Student: The target is a universal stress protein from Litoribrevibacter: MTNYSTILLAVDLSEESEKVIEPAKTFVNAFGSKIHVLHTIEPFAFAFGGDIPFDVVEIQDQLIEHAKENMRQLINKTGIEVVETDVVVGSVNAEVHRKAKEIDADLVIVGSHGRHGLALLLGSHASDVIHHAEYDVLAVRI

The starting design is a 66-residue minibinder: SEIEKFLRMVLRASGGDVEFVVRLLYRLIKERPEEFLRVLEELEKNPEFREQARRIRELVKERFGY

Co-folded model of the target and the binder:
């Protein structure tokens, strides 16, 4: 039986991300869990094969810095104690699985009613993430 | 269009922060205003982004005079 010692919290940094944070705080209180927070940004290189009038690398970098600031604000606003926050570029399913294995997570917490949360659960084979997982998954209705 | 797809991805990645998006795309808005406005019209047809596109149009009117 898992004791939920290490939890990965996957957030989309939308206005509703606070609703995912509140259940995570309950696990900290109940189990003394160590919380890692992850946000994934899809790479722009996969999205465009044609001409756009922008430096895609510069745009990606600015979006990463913006996301890091939003992450910082979310942590400060909610007051959740976390061990790590991380903003990465990649596919959501792959980066969540990779991070969960890296930290040896017992539980992954995601939102279920946000578009990004649904993509995490129902995107390109959300069931594959769950079936291959060595961790429990909690979908928070938001 | 490819610019509309780009705008959708930027809006998603910014968490819907239209102030940041207008600042990020400042050069496109300034240099190609008619193309940008056509892209906004295209974006407004998508229910997911309709409100955000309208907010962007208002910011562009305020800051660029369109």
């Amino acid at each position: 039986m898992t004791n939920y010692s290490t939890i990965l919290l996957a957030v989309d940094l939308s206005e509703e991300s606070e609703k995912v944070i509140e259940p995570a705080k309950t696990f900290v209180n109940a189990f003394g869990s160590k919380i890692h927070v992850l946000h994934t940004i899809e790479p722009f290189a996969f999205a465009f094969g044609g001409d756009i009038p922008f430096d895609v690398v510069e745009i990606q970098d600015q979006l990463i810095e913006h996301a890091k600031e939003n992450m910082r604000q979310l942590i400060n606003k909610t007051g959740i104690e976390v061990v790590e926050t991380d903003v990465v570029v990649g596919s959501v399913n792959a980066e969540v699985h990779r991070k969960a294995k890296e930290i040896d997570a017992d539980l992954v917490i995601v939102g279920s009613h946000g578009r990004h949360g649904l993509a995490l659960l129902l995107g390109s084979h959300a069931s594959d993430v769950i079936h291959h997982a060595e961790y429990d998954v909690l979908a928070v209705r938001i | 269009s490819e610019i509309e797809k780009f705008l959708r991805m930027v809006l998603r990645a910014s968490g819907g922060d239209v102030e940041f998006v207008v600042r990020l795309l400042y050069r496109l808005i300034k240099e190609r205003p008619e193309e940008f406005l056509r892209v906004l019209e295209e974006l407004e047809k998508n229910p997911e982004f309709r409100e955000q596109a309208r907010r962007i149009r208002e910011l562009v009117k305020e800051r660029f005079g369109y």

Where do they meet?

Tutor: The binder's first two helices cover hydrophobic target loop residues, including F44, F48 and F54, and a target helix bearing I59, Q62, L63 and H66. All structures and binding effects here are computed estimates, not measurements.

Student: How should the first trial, F6L with L25I, rank against the starting design?

Tutor: Above it in predicted binding, so both mutations stay. In helix 1, leucine keeps phenylalanine's contacts with target F44, F48, F54 and I59, giving up I52. In helix 2, position 25 loses target F54. Neither mutation can be credited alone.

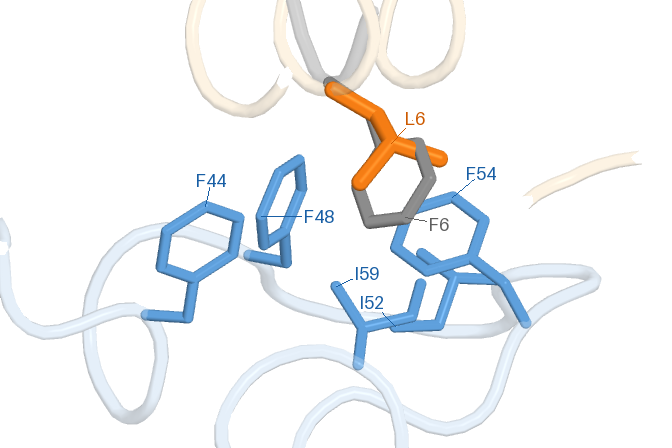
F6L beside target F44, F48, F54 and I59, with the old side chain gray, the new orange and target residues blue. Throughout, dashed lines are the polar contacts of just the one model drawn; the description keeps to bonds found in a majority of the models.

Student: Does L24F give better affinity than the best design so far?

Tutor: No, far poorer predicted affinity. This helix 2 leucine rests against target I59, Q62 and L63, while phenylalanine misses L63. The ring probably fits this space badly.

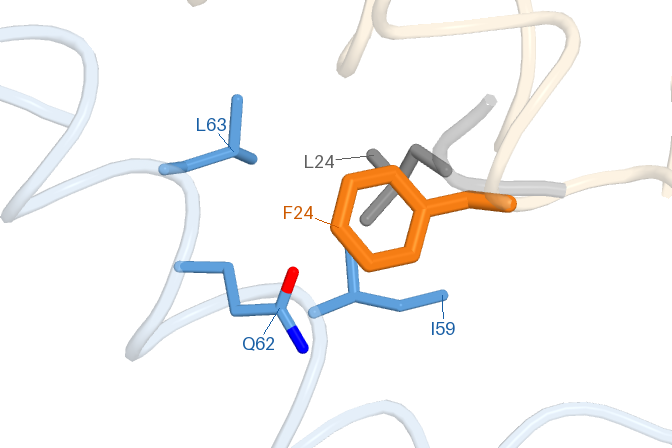
L24F beside target I59, Q62 and L63.

Student: True or false: D17R strengthens binding.

Tutor: False; predicted binding gets much weaker. The binder's loop aspartate hydrogen-bonds to target H66, and a long, positive side chain may be a poor substitute. The variant cannot be placed reliably, so its contacts are unknown.

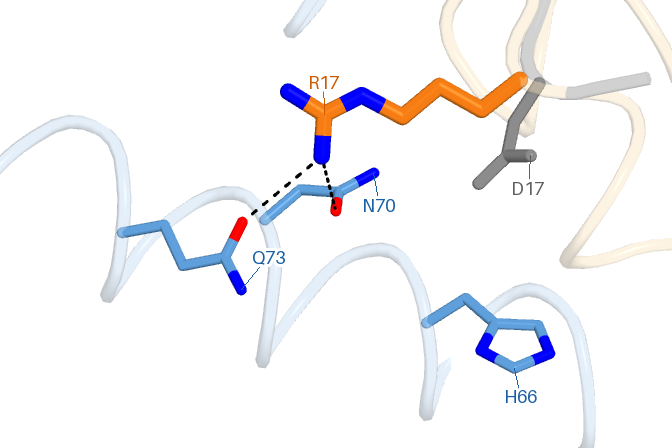
D17R with target H66, N70 and Q73.

Student: Suppose I claim E2H with K5P makes a better binder. Do you agree?

Tutor: I disagree; it is predicted to bind far worse. Binder E2 and K5 hydrogen-bond to the target backbone at G49 and A47, respectively, and neither replacement holds a contact. Proline may also disturb helix 1.

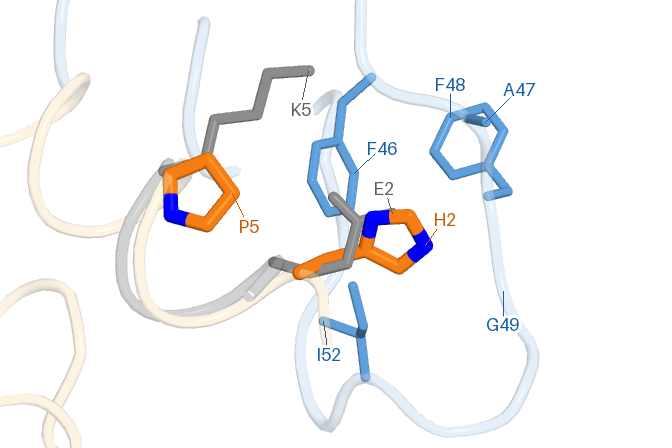
E2H and K5P near target A47, F48, G49 and I52.

Student: What is the expected outcome of M9Y with G15Q?

Tutor: Probably improved binding, and both carry forward. In helix 1, methionine touches target E42, F44, A47 and F48; tyrosine hydrogen-bonds to the E42 backbone and lies against P43, F44 and L63. In the binder's loop, glutamine reaches target L13 and hydrogen-bonds to N70, where glycine has no lasting contact. The pose also shifts, and either mutation could be responsible.

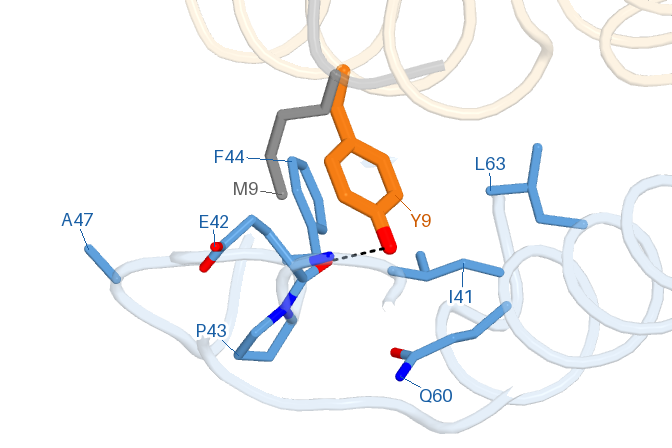
M9Y among target E42, P43, F44 and L63.

Student: Would Q15S with F20R give the target a stronger partner?

Tutor: No, a far weaker one is predicted. Serine trades target L13 and N70 for a backbone hydrogen bond at D12. In helix 2, phenylalanine covers target Q62, L63 and H66, whereas arginine keeps only H66, hydrogen-bonding to it. New hydrogen bonds need not repay what is lost.

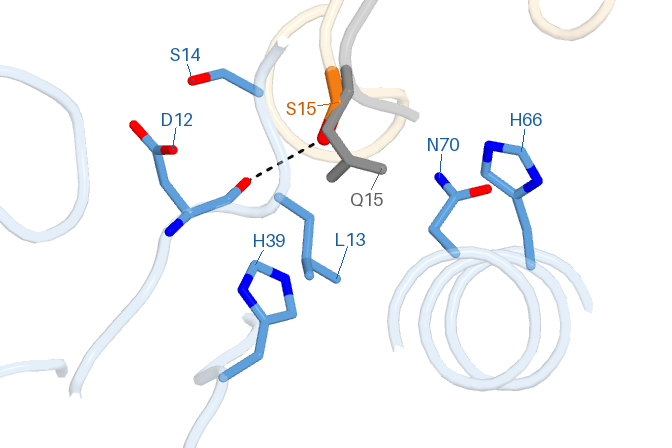
Q15S near target D12, L13 and N70.

Student: Where does Q15A with D17R rank against the best design so far?

Tutor: Far below it in predicted binding. Alanine loses glutamine's bond to target N70 and only grazes L13. Arginine bonds to target N70 and the L13 backbone, but lacks aspartate's bond to H66. Both trials containing D17R fare badly, although Q15A may contribute here.

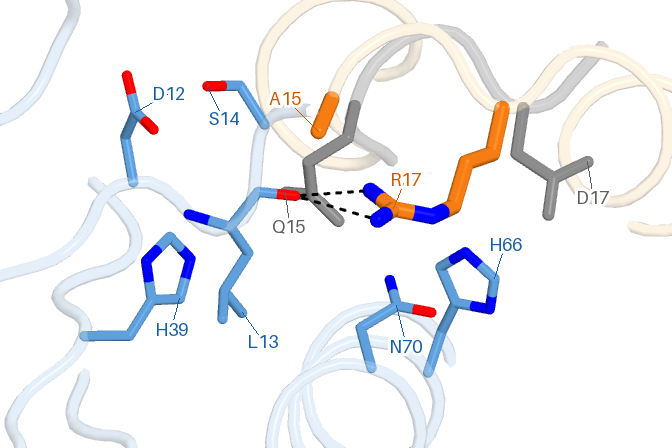
Q15A and D17R near target L13, H66 and N70.

Student: Does L6S with S14G improve affinity?

Tutor: No, modelled affinity is much poorer. Serine 6 loses target I59 and puts a small polar group among F44, F48 and F54. Position 14 has only glancing contacts either way, but glycine could loosen helix 1. Either effect might explain the drop.

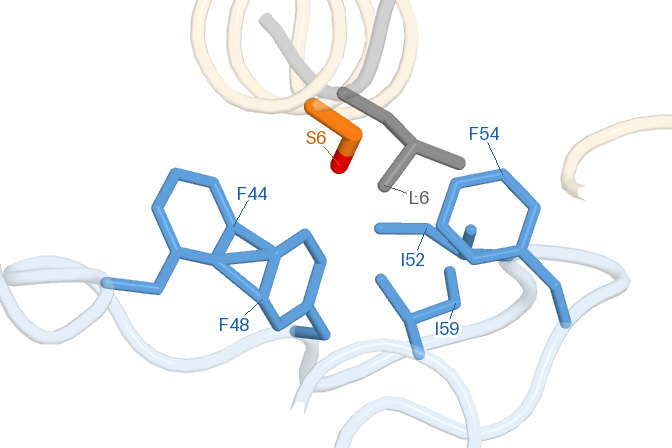
L6S among target F44, F48, F54 and I59.

Student: True or false: I25L strengthens binding.

Tutor: True, predicted binding improves, and this return to the starting leucine is kept. It merely brushes target I59, while isoleucine has no stable contact, so contacts explain little. The result suggests that F6L drives the first trial's gain.

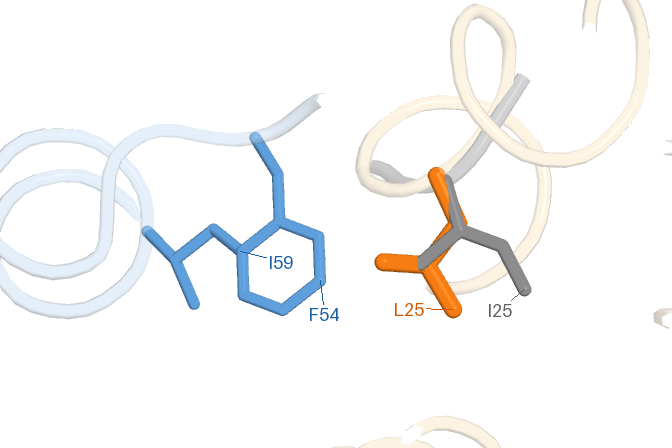
I25L near target F54 and I59.

Student: Agree or disagree: Y9A makes a better binder.

Tutor: Disagree; it is expected to bind worse. Alanine retains target F44 but loses P43, L63 and the E42 backbone bond. This single mutation supports a contribution from the tyrosine itself.

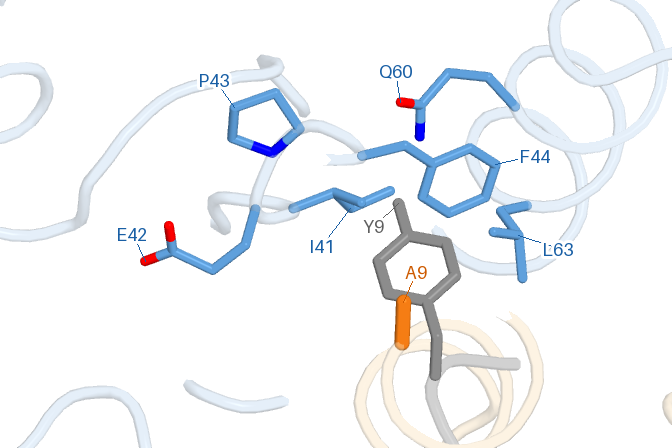
Y9A beside target E42, P43, F44 and L63.

Student: What should I expect from R32F?

Tutor: Probably unchanged binding, by the prediction. Both side chains at this binder loop position touch target P53. Arginine's hydrogen bond to the target D51 backbone disappears at little apparent cost.

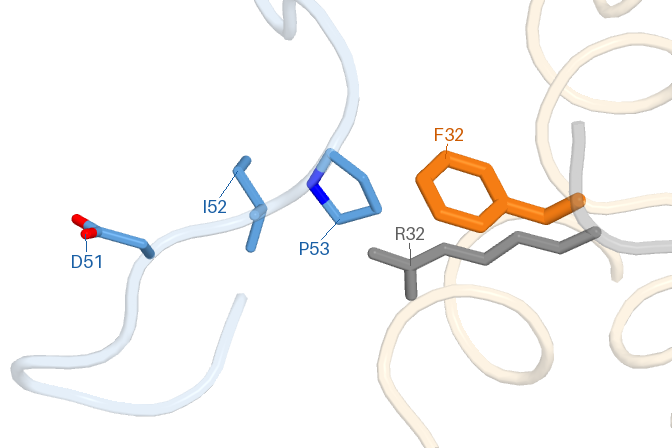
R32F near target D51, I52 and P53.

Student: Would R32K make a stronger partner?

Tutor: No, an equivalent one is predicted. Lysine keeps the charge but holds neither target D51 nor P53, so both contacts look dispensable. Binder R32 stays.

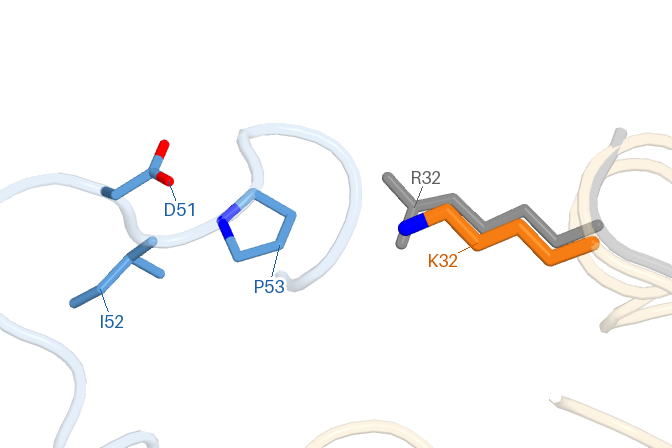
R32K near target D51, I52 and P53.

Student: How does I3W with F20H rank?

Tutor: Far below the best design so far in modelled binding. Tryptophan reaches target I52 from a previously unengaged helix 1 position, while histidine keeps H66 but loses Q62 and L63. A more polar residue at 20 may be costly, though the bulky tryptophan could also hurt.

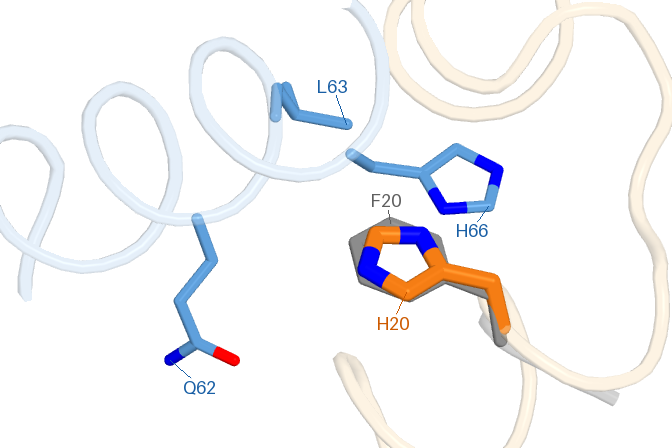
F20H beside target Q62, L63 and H66.

Student: Does Y9R give better affinity?

Tutor: No, poorer predicted affinity. Arginine hydrogen-bonds to the target backbone at E42 and P43 and touches F44 and F46, but loses L63. Tyrosine's ring probably suits this partly hydrophobic surface better than a flexible, charged chain.

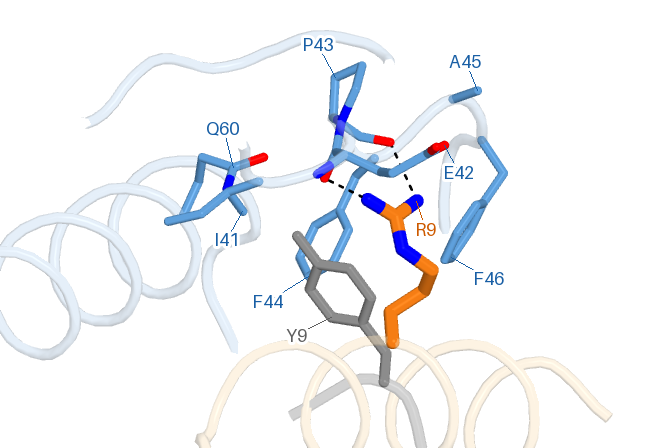
Y9R among target E42, P43, F44 and F46.

Student: True or false: K5F with L25Y strengthens binding.

Tutor: False; computed binding gets weaker. Position 5 adds target F44 to its F46 contact, and position 25 moves from skimming I59 to meeting F54. Meanwhile, binder L24 loses target L63, as in the L24F trial. The added bulk may disturb neighboring packing.

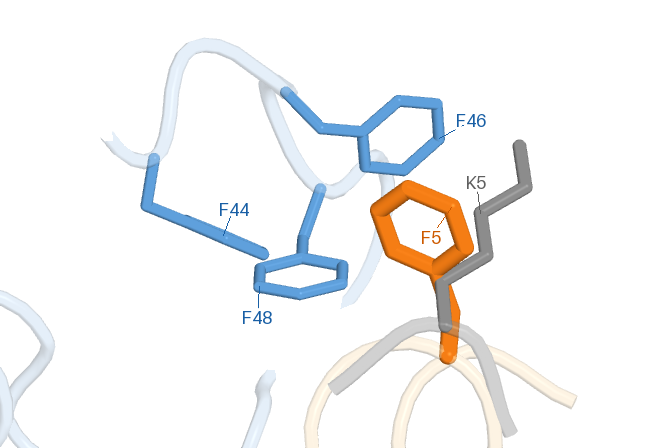
K5F near target F44, F46 and F48.

Student: My claim is that F20L binds better. Do you agree?

Tutor: I disagree; it is predicted to be about equal, so F20 stays. Leucine keeps only target H66, as arginine and histidine do, so losing Q62 and L63 cannot alone explain those trials. Hydrophobic character may matter more, or new contacts elsewhere, such as binder S14's backbone bond to target H66, may compensate.

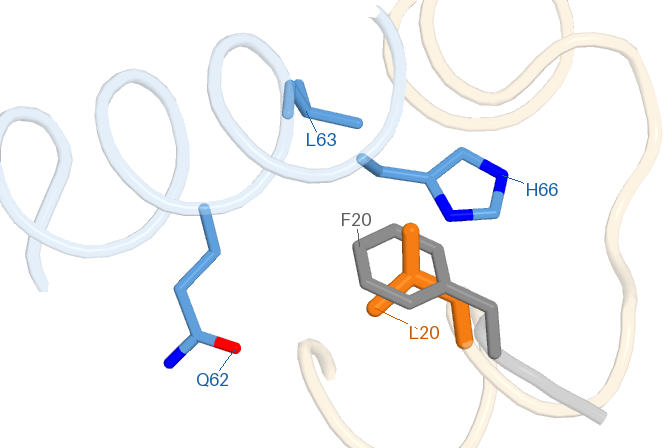
F20L beside target Q62, L63 and H66.

Student: What is the expected outcome of E31D?

Tutor: Probably unchanged binding, and it is not kept. This helix 2 glutamate hardly reaches target P53, and the shorter aspartate makes no consistent contact, so there seems little to lose.

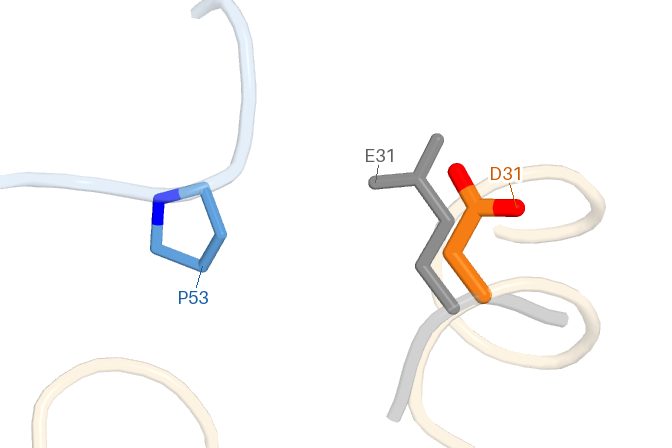
E31D near target P53.

Student: Could E2F give the target a stronger partner?

Tutor: No, an equivalent one in the prediction, so E2 stays. Phenylalanine exchanges target I52 for F44, F46, P53 and F54, while binder L28 loses P53. Touching more of the target loop brings no evident gain.

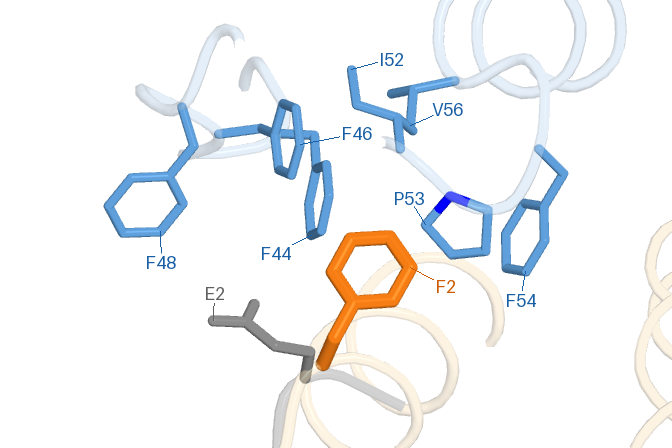
E2F among target F44, F46, I52, P53 and F54.

Student: How should L28N with E31D rank?

Tutor: Level with the best design so far in predicted binding, and neither is adopted. In helix 2, leucine rests on target P53, whereas asparagine only skims P53 and F54, and aspartate 31 again sits clear. This edge appears tolerant.

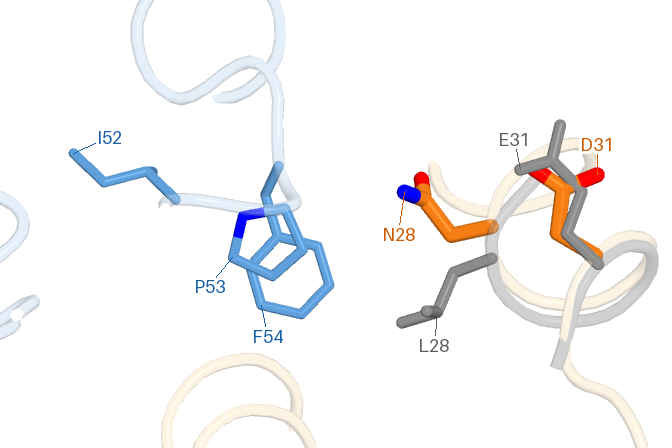
L28N and E31D near target I52, P53 and F54.

Student: Which design is best overall?

Tutor: The one carrying F6L, M9Y and G15Q, predicted to bind far better than the start, with a confidently modelled interface: SEIEKLLRYVLRASQGDVEFVVRLLYRLIKERPEEFLRVLEELEKNPEFREQARRIRELVKERFGY

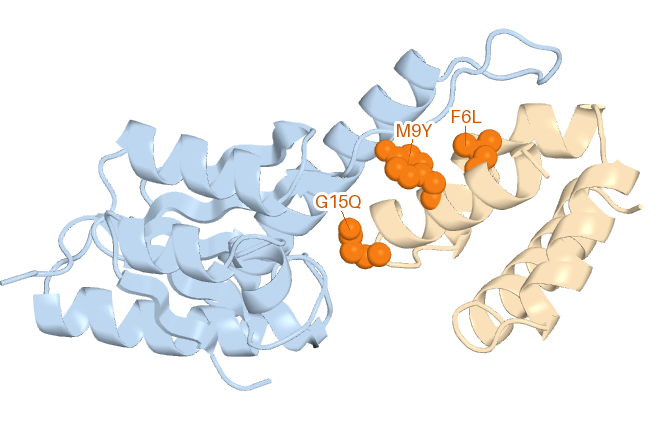
The final complex, with the target pale blue, the binder pale orange and the F6L, M9Y and G15Q side chains as orange spheres.

Student: So what does this target want from a binder?

Tutor: The predictions favor a fitted hydrophobic center: leucine at binder position 6 against target F44, F54 and I59, leucine at 24 against target I59, Q62 and L63, and phenylalanine or leucine at 20 against target H66. Leucine also beats isoleucine at 25. Tyrosine at 9 combines ring packing with a hydrogen bond to the target E42 backbone. In the binder's loop, they favor glutamine at 15 and aspartate at 17, bonding to target N70 and H66, although glutamine's contribution is never isolated.

They argue against phenylalanine at 24, arginine at 17, and alanine or arginine at 9. Paired mutations suggest, less firmly, avoiding polar residues at 6 and 20, and proline or glycine in helix 1. Binder positions 28, 31 and 32 tolerate the changes tried, but offer no predicted gain.